Researcher: What surface does the binder cover? The target is the pentacotripeptide-repeat region of a PRORP domain-containing protein from Polarella glacialis, and the binder is a 69-residue minibinder.

Target sequence: MDACIQSLRLETALSYFAEAKEQGAGIEANRITYQSLLGVMVQRGNYKAVWQLVDEMQNNGIHSSVALSILLRGISCRSQAAELNRIVQLLDASSKAETEEKPVMDEALFASLAEACLRCGSLDLLWERTRLYSSQNVLPKLSAPICGSMITLFGQARKMERIMLLWDMIAAQEVMPTSMTLGCMV

Starting binder: SMSTKEIKIIIAGILLIIIRILLKIIQEADEDEDDDDDEEEDEEADELLMIAMKLNRIANKLLKEAKNQ

The predicted pose of the binder on its target:
Amino acid sequence: MDACIQSLRLETALSYFAEAKEQGAGIEANRITYQSLLGVMVQRGNYKAVWQLVDEMQNNGIHSSVALSILLRGISCRSQAAELNRIVQLLDASSKAETEEKPVMDEALFASLAEACLRCGSLDLLWERTRLYSSQNVLPKLSAPICGSMITLFGQARKMERIMLLWDMIAAQEVMPTSMTLGCMV
Amino acid sequence: SMSTKEIKIIIAGILLIIIRILLKIIQEADEDEDDDDDEEEDEEADELLMIAMKLNRIANKLLKEAKNQ
């Protein structure tokens, strides 16, 4: 019984070896390995190791929006507001990097940030980031669930000016993406 | 015969495969064992994770050296 189980694990390991040899790509495999390590460390809650790994990635010039999303998705409760702020500082530092592969604020990354803020109750941080990205013309299209959550919570907090400004941002996105797609060649 | 650059890439690839295997073992252990876990099993998973980190540093060093050749 045990010998059969050990034989199956060996065959599995040989299959991974053959697959990795066929792919042969060192740089892309290295980025994926960092992302996998980070995911496991975040899932286990070992944030000392998380930040050590992040430092290693930066020292090796590895920047990844997937890694930032993994960090943000690991934020699950209000007690992690300090960790969330540190991830936002990392996001800002990564956007200032002078590399071709710096992370880009896309829909997936912004959604991860917004959902982490909502889970932590960090409404002021979410508002600050939304306004910042809007002013920089890099705010991605806001999903209906995120917009609904922001409007509801800002209404509960009596932040009516934020709701009005959010409405203007949403309206601008409906025009701006269409204008850029259809009329950018003028 | 193989060049030093080719040997470094092959060793790094083997290390990356071993890391993937270690991470699968850790993830499977976490899925099977919830709040009733023995603390010895958590220590073993943390040790495996630390080994995976060390192997990753070695692989990254080898790939960096191979690129510079």

Modeller: Its two helices cover a helical face that includes the target's Phe17, Tyr34, Leu37 and Val40, along with the charged Arg44 and Glu56. Every structure and binding outcome here is computed rather than measured.

Researcher: Taking the starting binder as the template, would I regret ordering L16D with I17T?

Modeller: Probably; predicted binding gets worse. In the template's first helix, Leu16 rests on the target's Ala29 and Thr33, and Ile17 on its Tyr16 and Phe17. The variant has no reliable placement. Burying aspartate's charge could be costly, but either substitution might be responsible.

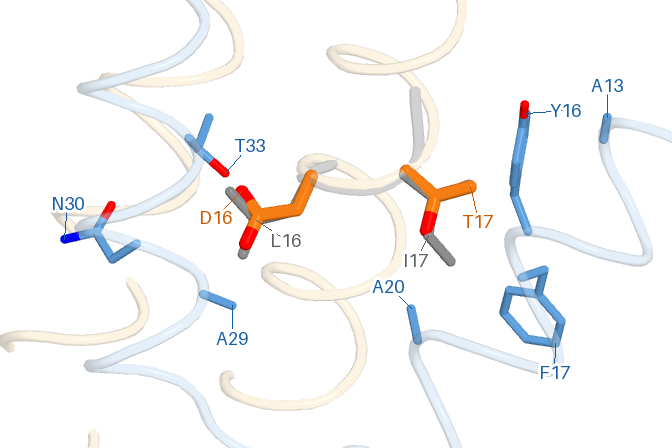
L16D and I17T, laid onto the template's pose near the target's Tyr16, Phe17, Ala29 and Thr33, with old side chains gray, new ones orange and target residues blue. The close-ups each come from a single predicted structure, whose polar contacts are dashed; the text counts only contacts that most of the models share.

Researcher: Does binding survive R57I intact?

Modeller: No, it is predicted to weaken, and the pose becomes uncertain. Arg57, in the binder's second helix, lies against the target's Glu56 and forms a salt bridge with it. Isoleucine offers no positive charge, which probably explains the loss.

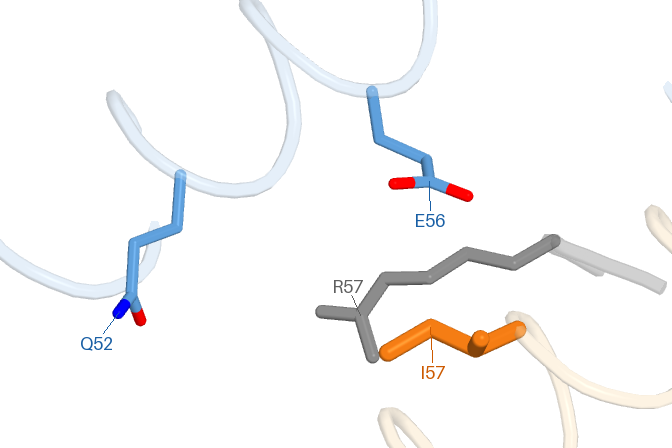
R57I beside the target's Gln52 and Glu56.

Researcher: Is the L23A variant predicted to bind more strongly?

Modeller: No, it appears comparable. The binder's Leu23 covers the target's Ser36, Leu37 and Val40, while alanine only grazes the last two. The binder's Ile26 replaces Gln27 against Val40, perhaps compensating.

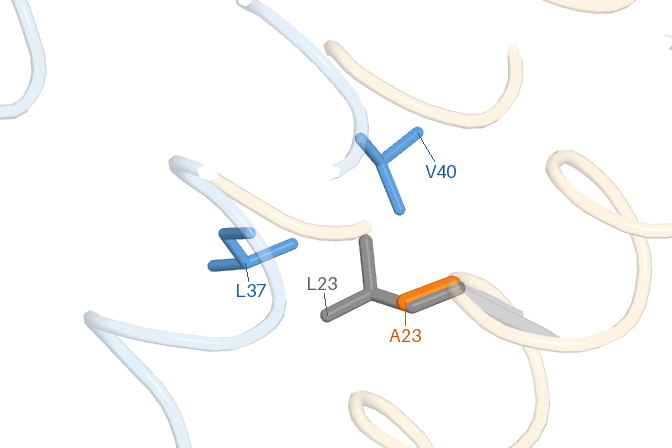
L23A near the target's Leu37 and Val40, with the old binder laid onto the new pose.

Researcher: Does D30N with R57L make the association less stable?

Modeller: Yes, the modelled association is less stable, with no dependable pose. Both substitutions remove salt bridges: the binder's Asp30 pairs with the target's Arg44, and Arg57 with its Glu56. Their effects can't be separated.

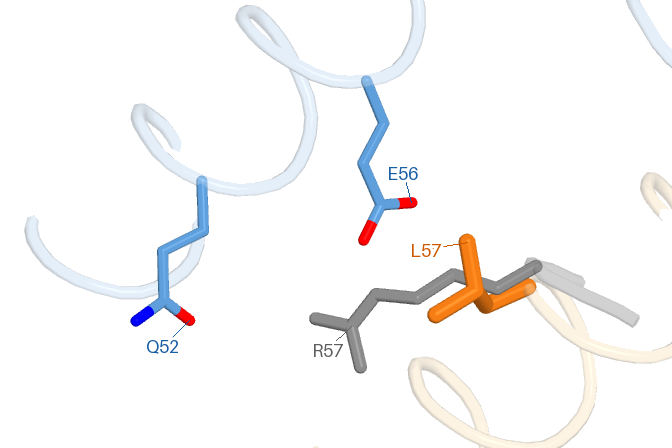
R57L beside the target's Gln52 and Glu56.

Researcher: If L23F with R57Q were built, would it beat the template?

Modeller: Probably not; it is predicted to fall short and cannot be placed confidently. Phenylalanine adds bulk where leucine meets the target's Leu37 and Val40. Glutamine is polar but cannot form a salt bridge with the target's Glu56, so lost charge is again a suspect.

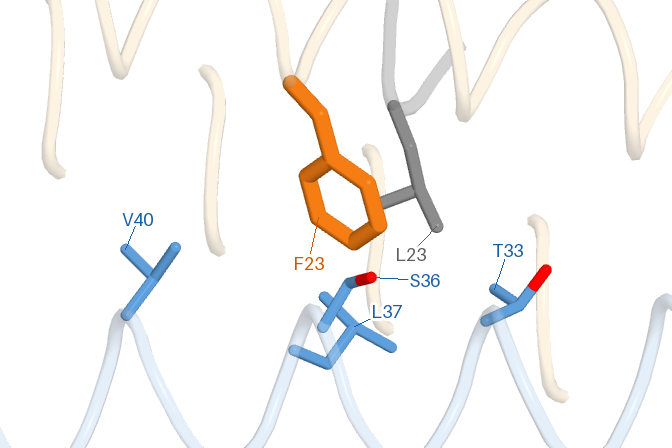
L23F beside the target's Thr33, Ser36, Leu37 and Val40.

Researcher: Is I17A something I'd regret ordering?

Modeller: Not really; predicted binding is unchanged. Alanine keeps isoleucine's contact with the target's Tyr16 but loses Phe17, while the binder's Lys64 gains a hydrogen bond to the target's Asn60. Bulk here seems dispensable. The starting binder remains the template.

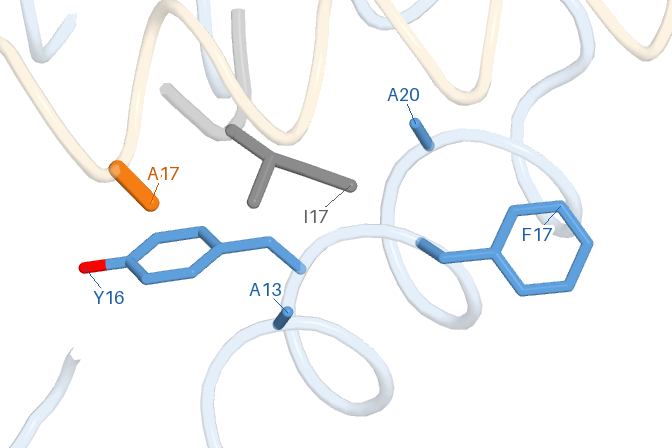
I17A beside the target's Ala13, Tyr16, Phe17 and Ala20.

Researcher: Does binding hold up under R20L with K67A?

Modeller: Yes, and it is predicted to improve, so both enter the template. The binder's Arg20 only brushes the target's Ala29, whereas leucine settles on its Leu10. Near the binder's end, Lys67 has no lasting contact, and alanine skims the target's Gln23. The new leucine pairing is a plausible cause, though neither substitution appears alone.

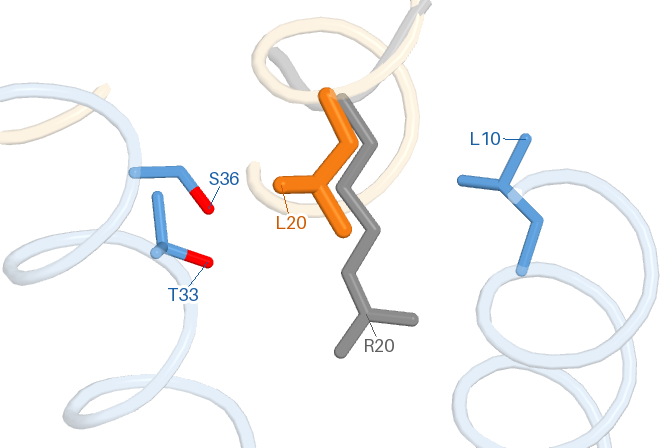
R20L near the target's Leu10, Thr33 and Ser36, with the old binder laid onto the new pose.

Researcher: Is the N60T variant expected to bind more strongly?

Modeller: Yes, it appears to, and it becomes the template. Threonine keeps asparagine's hydrogen bonds to the target's Asn30 and Tyr34, but leans on the target's own Asn60 instead of Tyr34. Its hydroxyl and methyl may suit this partly polar site. The binder's Asn56 loses a hydrogen bond to Tyr34, though, so the contacts don't fully explain the gain.

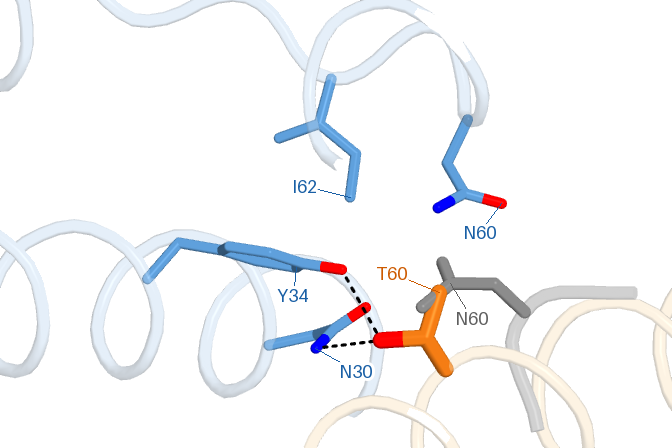
N60T among the target's Asn30, Tyr34, Asn60 and Ile62.

Researcher: Does E6H with I17V destabilize the association?

Modeller: No, computed stability is about the same. Neither original residue holds a steady contact in this template. Histidine grazes the target's Lys21 and Glu22, and valine meets its Leu14, apparently too little to matter.

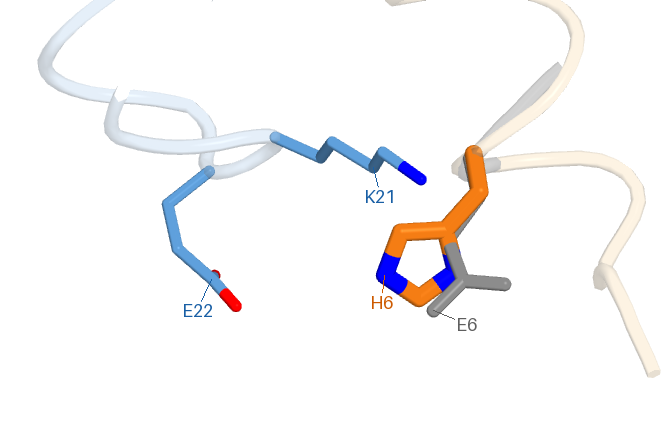
E6H near the target's Lys21 and Glu22, with the old binder laid onto the new pose.

Researcher: Assuming I19V were built, would it outdo the template?

Modeller: Probably not; they are predicted to be even. Valine is one carbon smaller but still reaches the target's Thr33 and Leu37, so either branched side chain seems adequate.

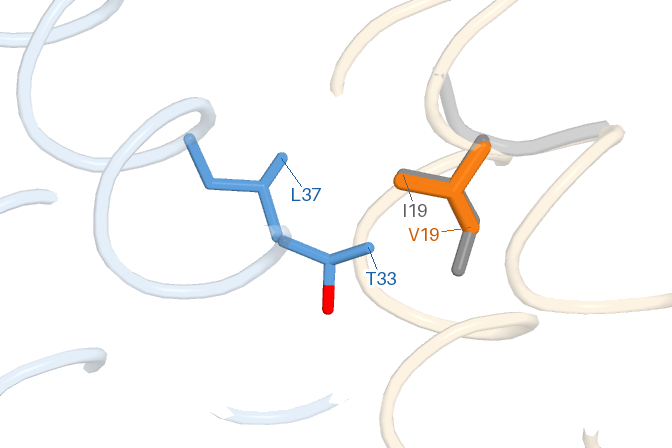
I19V against the target's Thr33 and Leu37.

Researcher: Would I regret ordering N56Q with L63M?

Modeller: Not really; modelled binding stays level. Glutamine preserves asparagine's hydrogen bond to the target's Asn30 and its packing against Tyr34 and Leu37, adding contact with Thr33 and a hydrogen bond to Tyr34's backbone. Methionine covers the target's Gly26 and Asn30 as leucine does. The binder's Arg57 stops packing against the target's Glu56, possibly offsetting the additions.

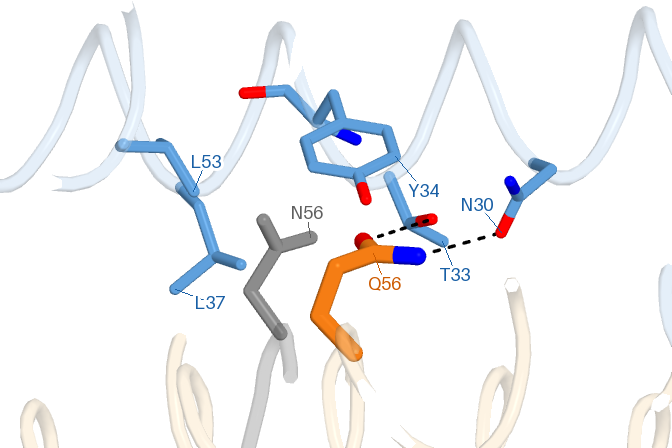
N56Q among the target's Asn30, Thr33, Tyr34, Leu37 and Leu53.

Researcher: Does binding survive I9Y with L23F?

Modeller: Yes, it is predicted to stay intact, though the template is unchanged. Tyrosine only skims the target's Phe17, where isoleucine sits firmly. Phenylalanine keeps the target's Ser36 and Leu37 but loses Val40. Around the target's Arg44, the binder's Asp30 and Asp42 lose polar contacts while its Leu49 gains packing. Tolerance of L23F here points toward R57Q in the earlier pairing, although the templates differ.

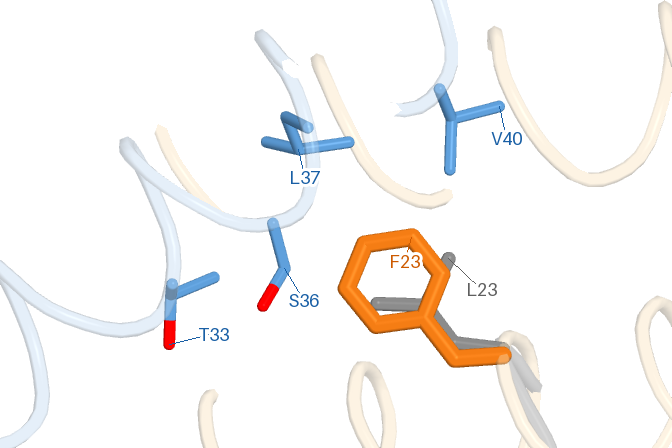
L23F near the target's Thr33, Ser36, Leu37 and Val40, with the old binder laid onto the new pose.

Researcher: Is I17T with Q27I predicted to bind more strongly?

Modeller: Yes, it appears stronger, and both are carried forward. The binder's Gln27 rests on the target's Val40; isoleucine adds its Ala3 and Cys4, a nonpolar patch suited to a hydrocarbon side chain. Threonine just brushes the target's Leu14, where Ile17 has no steady contact. The binder's Lys5 and Ile9 also reach the target's Gln23. Q27I looks the likelier contributor, but it isn't isolated.

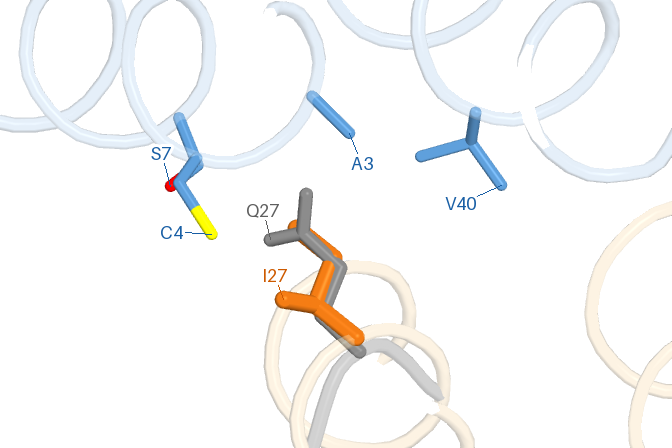
Q27I near the target's Ala3, Cys4, Ser7 and Val40, with the old binder laid onto the new pose.

Researcher: Does A52Y with N56Q make the association less stable?

Modeller: Yes, far less stable in the prediction, with no trustworthy pose. In the template, Ala52 lightly touches the target's Leu37, and Asn56 hydrogen-bonds to its Asn30. Since an earlier variant tolerates N56Q, I suspect tyrosine is too large for alanine's space.

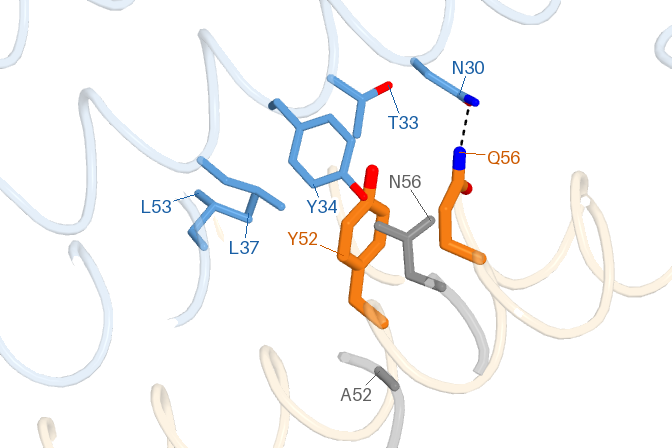
A52Y and N56Q near the target's Asn30, Thr33, Tyr34, Leu37 and Leu53.

Researcher: If A45V with A66S were built, would it beat the template?

Modeller: Probably not; I'd expect them to be even. Valine packs against the target's Arg44, which alanine only grazes, but the binder's Asp42 loses its backbone hydrogen bond there, a possible trade-off. Serine, like alanine, hardly meets the target's Gln23.

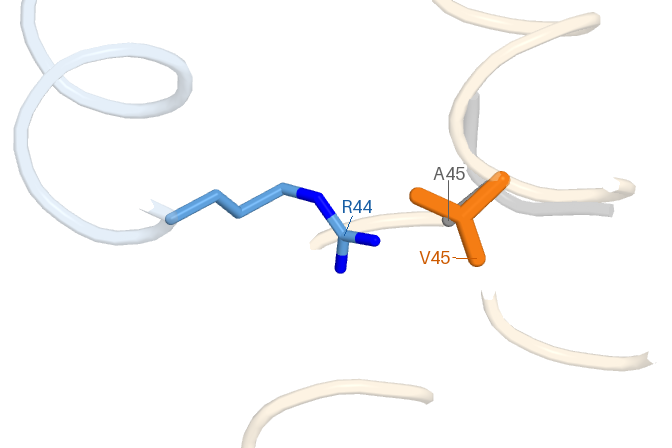
A45V beside the target's Arg44.

Researcher: Is L16I with E31K something I'd regret ordering?

Modeller: Probably; predicted binding gets worse. The binder's Leu16 nestles among the target's Leu14, Ala29, Asn30 and Thr33, while isoleucine only brushes Thr33. Lysine loses glutamate's faint contact with the target's Cys4, and the binder's Lys5 and Ile9 leave the target's Gln23. Isoleucine branches nearer the backbone and may fit poorly, though the charge reversal could contribute.

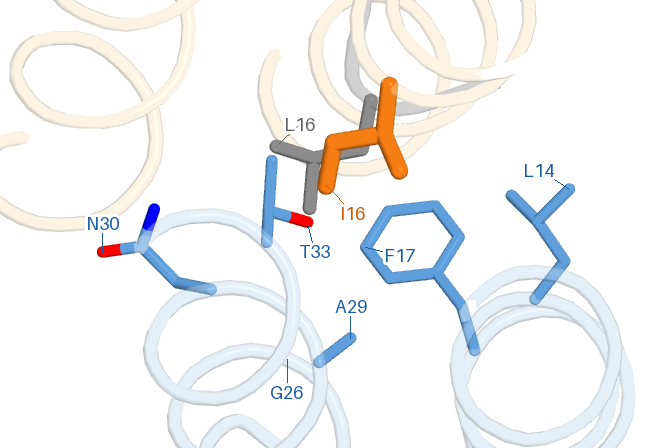
L16I among the target's Leu14, Phe17, Ala29, Asn30 and Thr33.

Researcher: Which design is best overall?

Modeller: The template carrying I17T, R20L, Q27I, N60T and K67A. It is predicted to bind far better than the starting binder, with a confidently modelled interface.

Final binder: SMSTKEIKIIIAGILLTIILILLKIIIEADEDEDDDDDEEEDEEADELLMIAMKLNRIATKLLKEAANQ

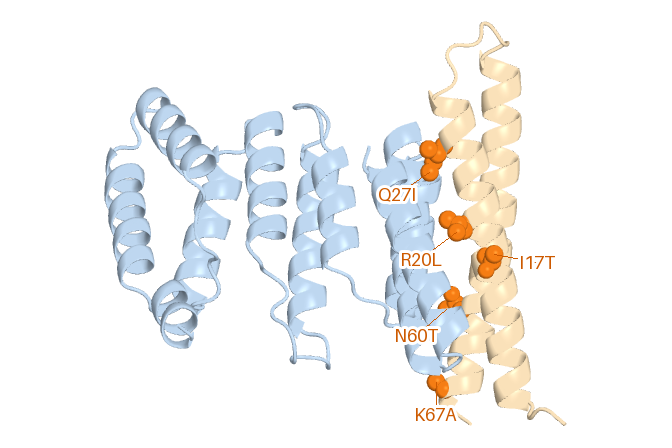
The whole final complex, with the target pale blue, the binder pale orange and side chains that differ from the start as orange spheres.

Researcher: So what does this target want from a binder?

Modeller: The predictions favor nonpolar side chains along the first helix: Leu16 against the target's Ala29 and Thr33, Leu20 on its Leu10 and Leu14, and Ile27 across its Ala3, Cys4 and Val40. Binder positions 17, 19 and 23 are more forgiving.

On the second helix, they favor Leu49 and Met53 against the target's Met41, an amide at 56 and threonine at 60 hydrogen-bonding to its Asn30, and Arg57 facing its Glu56. The binder's Asp30, Asp42 and Asp46 complement the target's Arg44.

They argue against removing Arg57's charge and, less certainly because those substitutions come in pairs, against replacing Leu16 with aspartate or isoleucine or putting a bulky ring at binder position 52.